# Substitutions in a minibinder against an Fe-S oxidoreductase

The target is an Fe-S oxidoreductase from Desulfonatronovibrionaceae.

Target sequence: MKQPRPAFDCKICGQCCQGSGGIVATLAEQQKIADYLEMDLLEFQKIHVQRKGDKFFIRNNDHGWCIFFESGKGCAVHPVKPRTCRAWPFFRGNLMDESSFEMAKDFCPGIDPDADFQEFVRQGMMYLQEQGLGRELEDDAGNALRTSDID

Starting binder sequence: GKEEVRKYISEKNGYKPRNPSPVGVVKEMVYEDPEVDLEFAKRAVELLIEEYEEEAKKNPSLRKILEKMIKELKELLKEAEEMIAAQ

Modelled complex:
């Protein structure tokens, strides 16, 4: 019996680490990163975190990249990436809208260019479930990834 | 307002201007989500267009993908306006 080809296999290209929006990280995720970096949480927050309203974001550098992205090497905290980064490309919009999925294929070299939308969604939903990244998303058709940012 | 819309999109998705996922989210707001007021959905589409146009100016390397997303959003905006007029 043949295993299906992976719809996504991260190439560590850094495309998802740029842009002015930032990466949401919960306090628990900040603690995991701080521990990985062997830093006190408060010091980690002063250096790497910016509050915007009621959310916390990993800072970008002056060139618009996540502060942990290193050109030629990838994410410096890859083993402890926030859930948002671990869930890419299986975000709600890409799972609910085929044209968004096709644009994601243009954006991210890790998405199999031959993957069709239904197989992408099937594998994505399984991955999110296996990784505990979207349990509420499976139970609520309207809010597929909403609570992953809070944990 | 703009803050309410940003909060909604952020809560649904790890929003970043360079990835296409928020396009799908606002499409759902317009076509599928019964919990979302259509005027609010229209404002979400307008906000994304504005933010993507600004990001395309700041980041020429993202211009190609942002222009594709903006085109999709402008088509969606026109559809949302028609749906509101038909209410």
């Amino acid at each position: 019996m043949k295993q299906p080809r992976p719809a996504f296999d991260c190439k560590i290209c850094g495309q998802c680490c740029q842009g002015s929006g930032g990466i949401v990280a919960t306090l628990a995720e900040q603690q995991k990163i701080a521990d990985y970096l062997e830093m006190d949480l408060l010091e980690f927050q002063k250096i790497h975190v910016q509050r915007k309203g009621d959310k916390f974001f990993i800072r970008n550098n002056d060139h618009g990249w996540c502060i942990f992205f290193e050109s030629g090497k990838g994410c410096a905290v890859h083993p402890v990436k926030p859930r948002t980064c671990r869930a890419w490309p299986f975000f709600r919009g890409n799972l609910m809208d085929e044209s968004s999925f096709e644009m994601a294929k243009d954006f991210c070299p890790g998405i199999d260019p031959d993957a069709d939308f239904q197989e992408f969604v099937r594998q994505g939903m399984m991955y999110l479930q296996e990784q505990g990244l979207g349990r509420e998303l499976e139970d609520d058709a309207g809010n597929a990834l909403r609570t992953s940012d809070i944990d | 307002g703009k803050e309410e819309v940003r909060k909604y999109i952020s809560e649904k998705n790890g929003y970043k201007p360079r990835n296409p996922s928020p396009v799908g989210v606002v499409k759902e707001m317009v076509y599928e989500d019964p919990e979302v007021d259509l005027e609010f959905a229209k404002r979400a589409v307008e906000l994304l267009i504005e933010e993507y146009e600004e990001e395309a100016k700041k980041n020429p390397s993202l211009r190609k993908i942002l222009e594709k997303m903006i085109k999709e959003l402008k088509e969606l905006l026109k559809e949302a306006e028609e749906m509101i007029a038909a209410q």

All structures and binding outcomes here are computational predictions, not measurements.

1. Would Lys27→His with Lys68→Tyr help or hurt the interaction? The pair is predicted to hurt badly. In the starting design, our template, Lys27 in helix 2 forms a salt bridge with target Asp97 and a hydrogen bond with target Ser99. Lys68 in helix 4 pairs with target Asp106. The variant cannot be placed reliably, perhaps because both acids lose their positive partners.

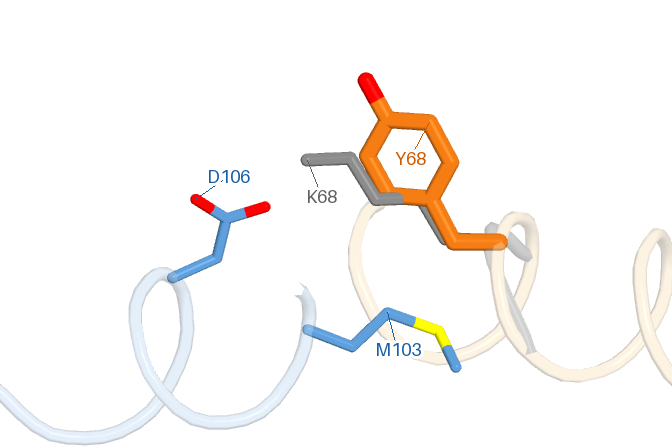
Lys68→Tyr overlaid on the template's pose near target Met103 and Asp106, with the old side chain gray, the new one orange and target residues blue. Here and below, any dashes link polar atoms that lie close in one sampled model; the text goes by what most predictions agree on, which may be fewer bonds.

2. Does Glu11→Asn with Glu28→Ser give stronger binding than the template? No, predicted binding weakens. Glu11 in helix 1 only grazes target Arg146, whereas Glu28 in helix 2 forms a salt bridge with target Arg92. Losing that bridge seems the likelier cause, though the variant's position is uncertain and neither substitution is tested alone.

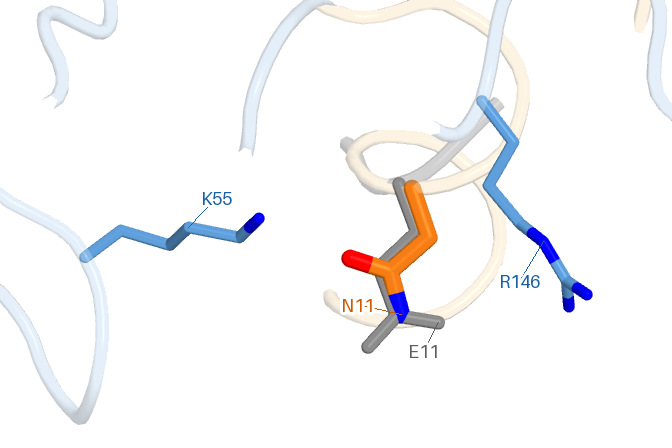
Glu11→Asn overlaid on the template's pose, near target Lys55 and Arg146.

3. If we make Lys7→Arg and Glu72→His, do we lose affinity? Yes, predicted affinity falls. Lys7 in helix 1 has no stable target contact. Glu72 in helix 4 sits near the like charge of target Asp97, but also hydrogen-bonds to target Ser99. That bond may outweigh the repulsion, but there is no dependable model of the variant complex to check.

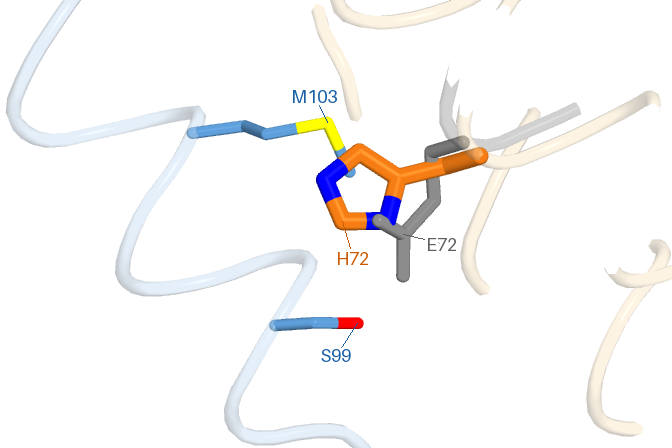
Glu72→His beside target Ser99 and Met103.

4. What do Glu28→Tyr and Lys68→Met mean for binding? Greatly reduced binding is predicted. Neutral side chains replace the salt-bridge partners of target Arg92 and Asp106, and no clear binding arrangement emerges. Aromatic or hydrophobic bulk appears to be a poor exchange for these complementary charges.

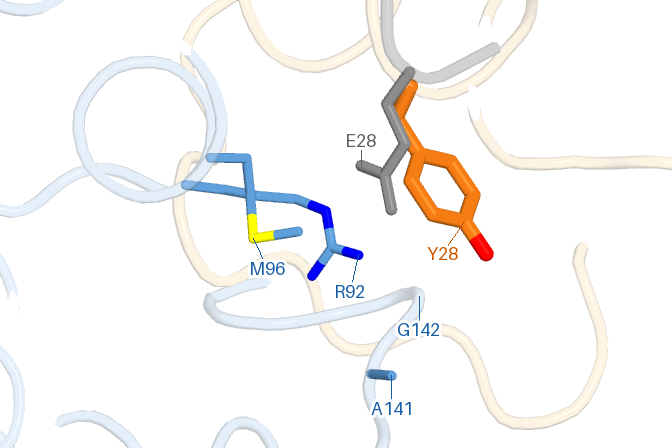
Glu28→Tyr overlaid on the template's pose, near target Arg92 and Met96.

5. Would Lys16→Ala with Ser21→Asp help or hurt? It hurts severely in the model. Lys16, in the loop after helix 1, rests against target Gly22 and Ile23. Ser21 in helix 2 contacts target Phe91 and hydrogen-bonds to the backbone of target Gly93. The new contacts are uncertain, but a charged aspartate may be costly to bury beside an aromatic ring.

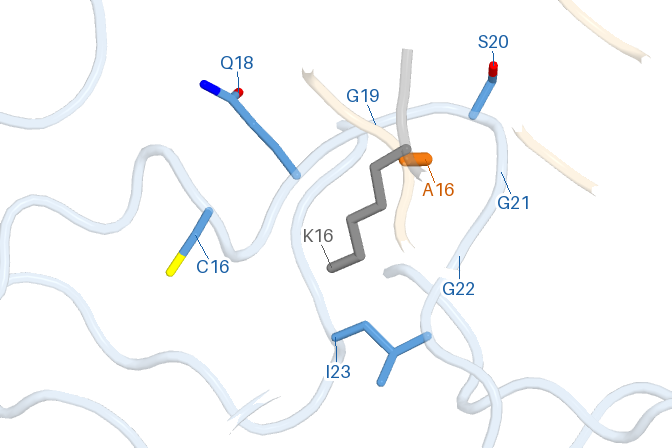
Lys16→Ala beside the target loop containing Gly22 and Ile23.

6. Does Lys27→Ser with Lys68→Arg strengthen binding? No, modelled binding is far weaker, and the variant has no convincing placement. Arginine keeps the charge that suits target Asp106, but short, neutral serine cannot form a salt bridge with target Asp97. This points toward Lys27 as important, although position 68 changes too, as in step 1.

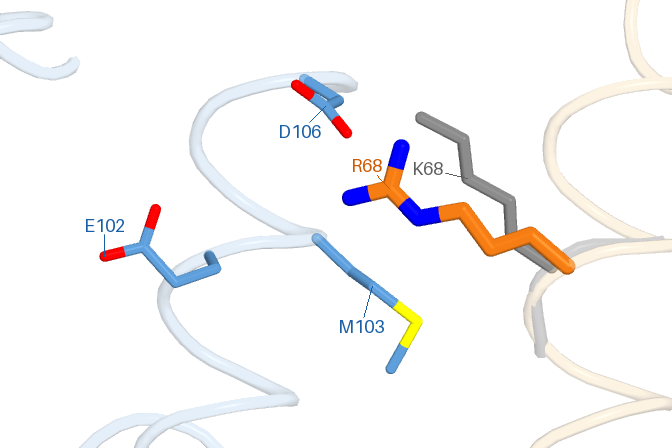
Lys68→Arg overlaid on the template's pose, near target Glu102, Met103 and Asp106.

7. If we make Lys16→Gln, do we lose affinity? No, predicted affinity is about the same, and the template stays. Packing against target Gly22 and Ile23 gives way to faint contacts with those residues and with target Thr84 and Phe91. The positive charge at binder position 16 seems dispensable.

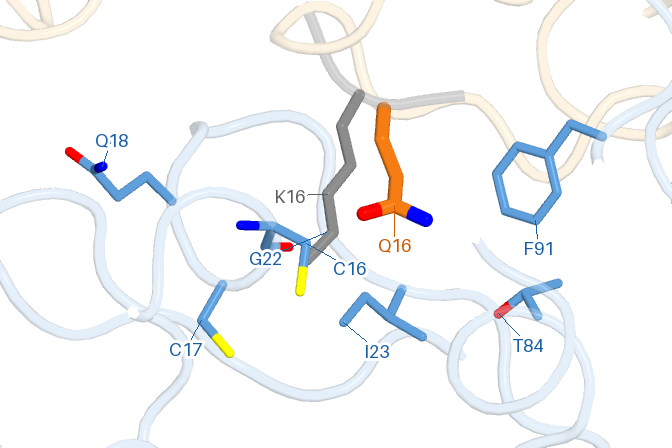
Lys16→Gln among target Gly22, Ile23, Thr84 and Phe91.

8. What is the consequence of Lys12→Ser with Lys16→Met? Predicted binding is enhanced, and both enter the template. Lys12 in helix 1 lies near the positive charge of target Arg92, while neutral Ser12 just brushes target Asn143 and Ala144. Met16 only grazes target Gly22, and binder Asn19 shifts its packing from target Phe107 to Phe91. Relief of charge repulsion is plausible, but the substitutions' contributions cannot be separated.

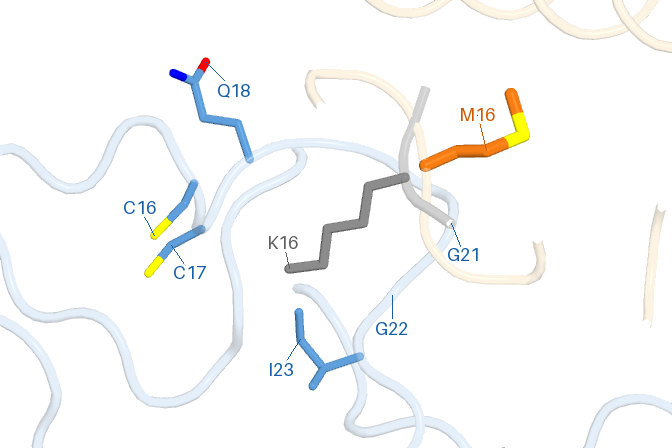
Lys16→Met near target Cys16, Gly22 and Ile23.

9. Would Ser12→Thr help or hurt? Neither, really, according to the prediction, so Ser12 stays. Threonine keeps the hydroxyl and adds a methyl group, yet contact with target Asn143 and Ala144 remains marginal.

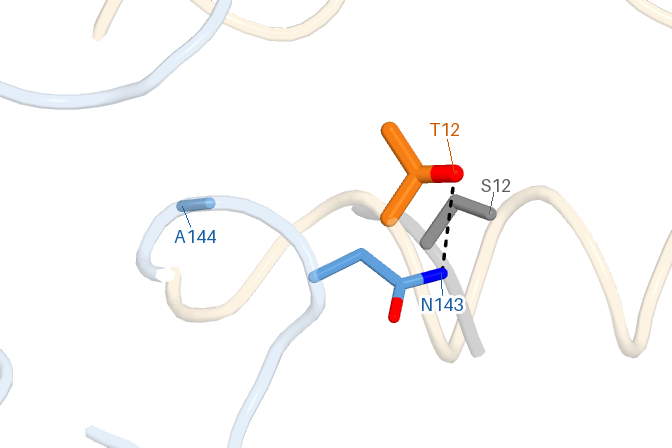
Ser12→Thr beside target Asn143 and Ala144.

10. Does Tyr15→Gly with Leu62→Met give stronger binding? Yes, stronger binding is predicted, and both are carried forward. The binder loop gives up Tyr15's packing against target Thr84 and Phe91, leaving Gly15 skimming target Gly22 and Ile23. In helix 4, position 62 exchanges target Gln18 for Gln15 and Phe107. Binder Glu11 gains a salt bridge to target Lys55, binder Gly14 a backbone hydrogen bond to target Thr84, and binder Asn19 renewed contact with target Phe107. Against this, binder Arg18 loses its hydrogen bond to target Gln18, and binder Ile65 its packing against target Phe107. Glycine may let the loop settle differently, while methionine's reach may also help.

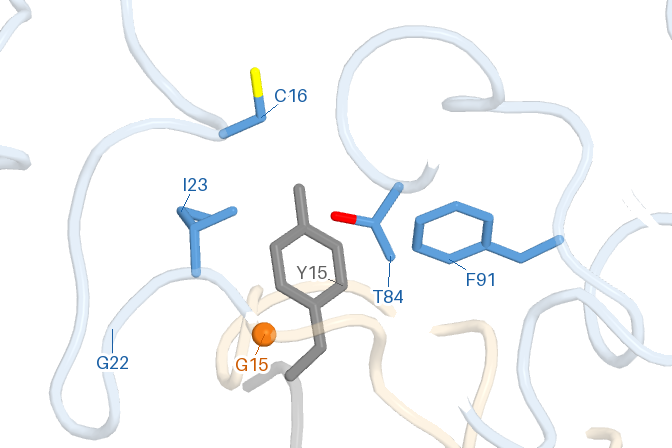
Tyr15→Gly near target Gly22, Ile23, Thr84 and Phe91.

11. If we make Gly15→His and Pro20→Ile, do we lose affinity? Yes, computed affinity drops. His15, like glycine, makes only light contact, now with target Ser20 and Gly21. Pro20, at the start of helix 2, nestles against target Ser100, Met103, Ala104 and Phe107. Isoleucine loses the Phe107 contact and a backbone hydrogen bond to Ser100. Binder Glu11 also loses its links to target Lys55, Asn143 and Ala144. The backbone shapes that glycine and proline favor may matter here.

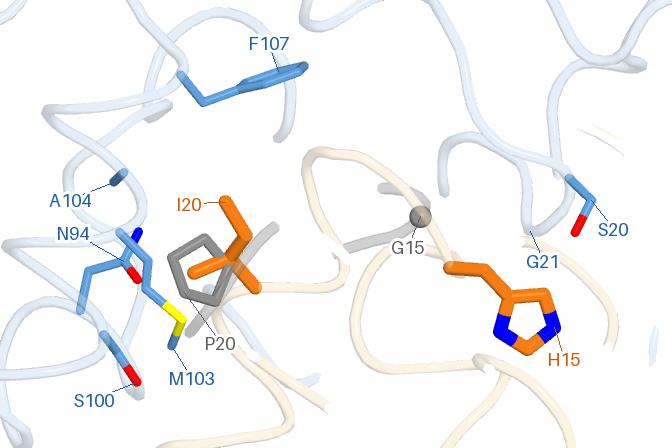
Pro20→Ile and Gly15→His with target Ser20, Gly21, Ser100, Met103 and Phe107.

12. How do Glu55→Gln and Met62→Arg affect binding? Predicted binding is sharply reduced. Glu55 in helix 3 hydrogen-bonds to target Ser20, and Met62 lies against target Phe107. Glutamine may accept that bond less well, and arginine brings charge to a hydrophobic contact. Both explanations are tentative, since the variant's placement is unresolved.

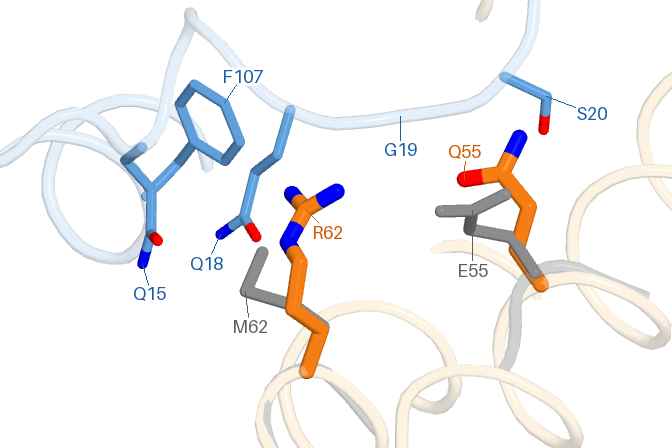
Met62→Arg and Glu55→Gln overlaid on the template's pose, near target Gln15, Ser20 and Phe107.

13. Would Asn19→Ala help or hurt? It is predicted to hurt. This loop position still meets target Trp88 and Phe107, but binder Gly14 loses its hydrogen bond to target Thr84, and binder Pro20 its packing against target Ser100. Asparagine may help hold the neighboring backbone in shape.

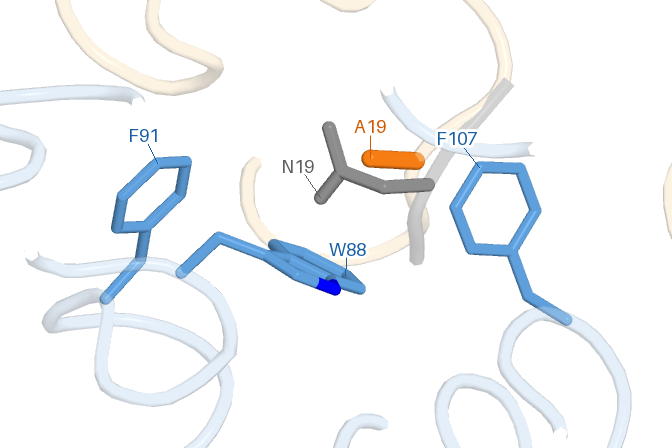
Asn19→Ala among target Trp88, Phe91 and Phe107.

14. Does Glu55→Leu bind more strongly than the template? No, binding is expected to weaken. Leucine's side chain cannot hydrogen-bond to target Ser20 and finds no lasting contact instead. The bond from binder Gly14 to target Thr84 also disappears. The target's serine seems to need a polar partner.

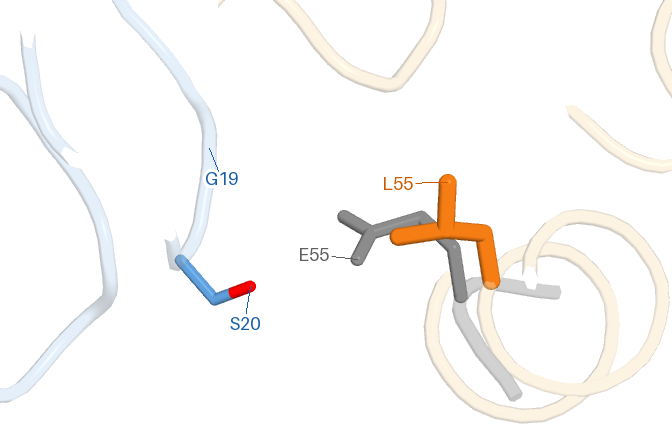
Glu55→Leu beside target Gly19 and Ser20.

15. If we make Ser12→Leu, do we lose affinity? No, we gain predicted affinity, and Leu12 joins the template. Like serine, it hardly reaches target Asn143 and Ala144, so its own contacts do not explain the gain. Binder Pro17 now meets target Gly22, binder Ser61 hydrogen-bonds to target Gln18, and binder Ile65 returns to target Phe107. Binder Tyr8 and Glu11 lose contacts around target Asn143 and Ala144. The benefit may come from a shift in how the binder sits.

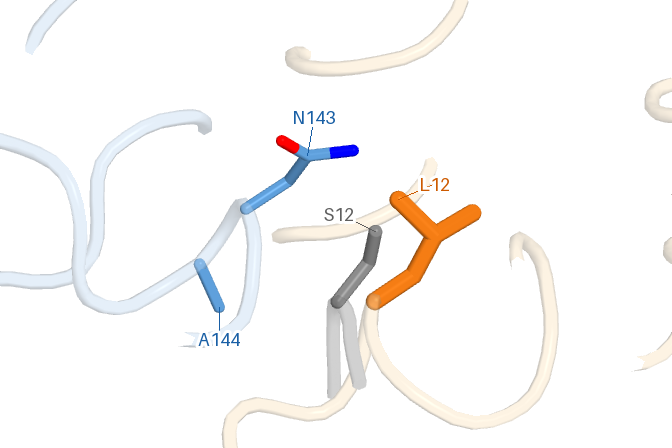
Ser12→Leu beside target Asn143 and Ala144.

16. What does Glu55→His do to binding? It greatly reduces modelled binding. Glu55 now hydrogen-bonds to both the backbone and side chain of target Ser20, which histidine scarcely contacts. Binder Gly15 also loses a backbone hydrogen bond to target Val24, and binder Pro17 its packing against target Gly22 and Ile23. With step 14, this suggests that the carboxylate helps secure the binder loop against the target.

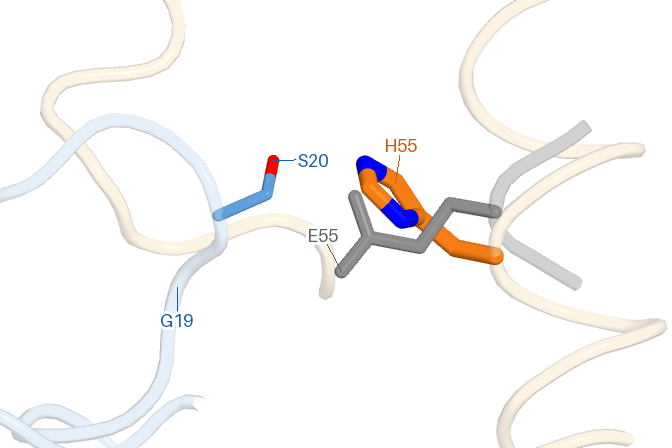
Glu55→His beside target Gly19 and Ser20.

17. Would Met16→Ile with Ser21→Gln help or hurt? It hurts predicted binding greatly. In the current template, Met16 is tucked among target Cys16, Thr84, Cys85, Trp88 and Phe91, with a backbone hydrogen bond to target Gly22. Ile16 merely brushes target Cys16 and Ile23, and binder Gly14 and Gly15 lose their hydrogen bonds to the target. Gln21 keeps serine's contacts and adds packing against target Gly93 and Ala144. Shorter, branched isoleucine is thus the likelier cause, though it is not tested alone.

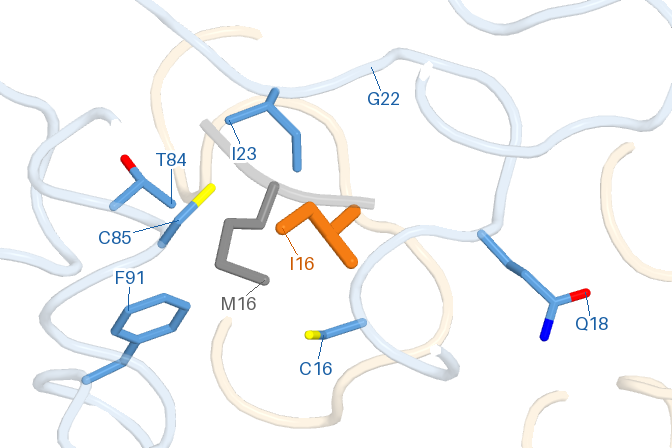
Met16→Ile among target Cys16, Ile23, Thr84, Cys85 and Phe91.

18. Does Met16→Lys with Ser21→Pro strengthen binding? No, computed binding is much weaker, with no trustworthy arrangement of the complex. Lysine is tolerated in the starting design, but would now bring charge into methionine's largely nonpolar pocket. Proline lacks serine's hydrogen-bond donors and could not keep the bond to target Gly93. Either could contribute.

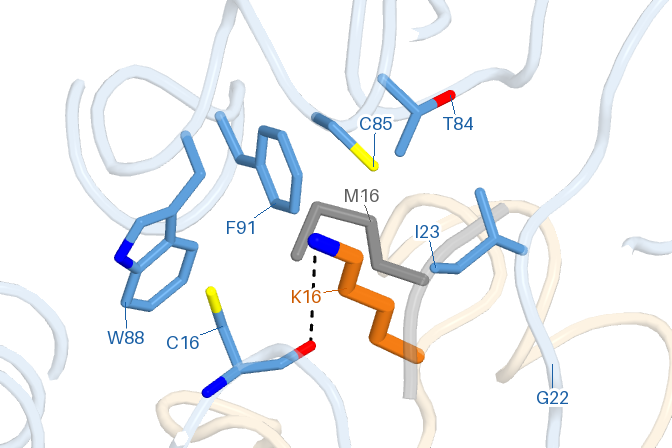
Met16→Lys among target Cys16, Thr84, Cys85, Trp88 and Phe91.

The best design is the template from step 15. It carries Lys12→Leu, Tyr15→Gly, Lys16→Met and Leu62→Met, and is predicted to bind far better than the start.

Final binder sequence: GKEEVRKYISELNGGMPRNPSPVGVVKEMVYEDPEVDLEFAKRAVELLIEEYEEEAKKNPSMRKILEKMIKELKELLKEAEEMIAAQ

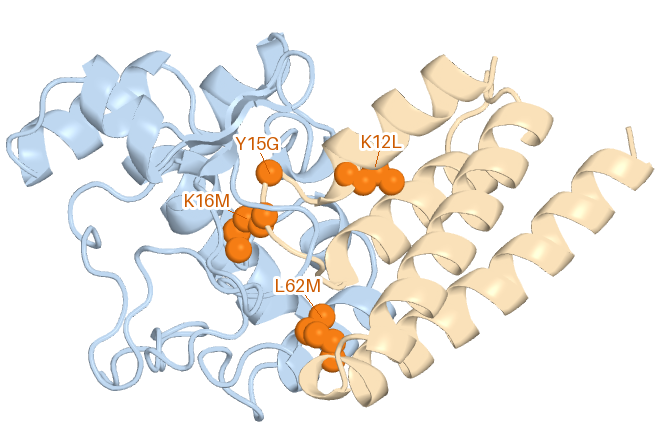
The final complex, with the target pale blue, the binder pale orange and side chains that differ from the start as orange spheres.

For this target, the predictions favor a closely fitting binder loop: backbone hydrogen bonds from positions 14 to 16, glycine at 15, flexible hydrophobic methionine at 16, and Asn19 against the target's aromatic rings. Beside it, binder Pro20, Met62 and Ile65 cover the nonpolar patch around target Met103 and Phe107.

They also favor keeping the polar partners: binder Glu55 for target Ser20, a small serine at 21 for target Gly93, and binder Lys27, Glu28 and Lys68 for target Asp97, Arg92 and Asp106, respectively. Position 12 does best uncharged, with leucine preferred among those tried. The predictions argue most directly against replacing Glu55 or trimming Asn19. Paired substitutions also warn against breaking the salt bridges, putting a branched side chain at 16, or adding charge at 16, 21 or 62.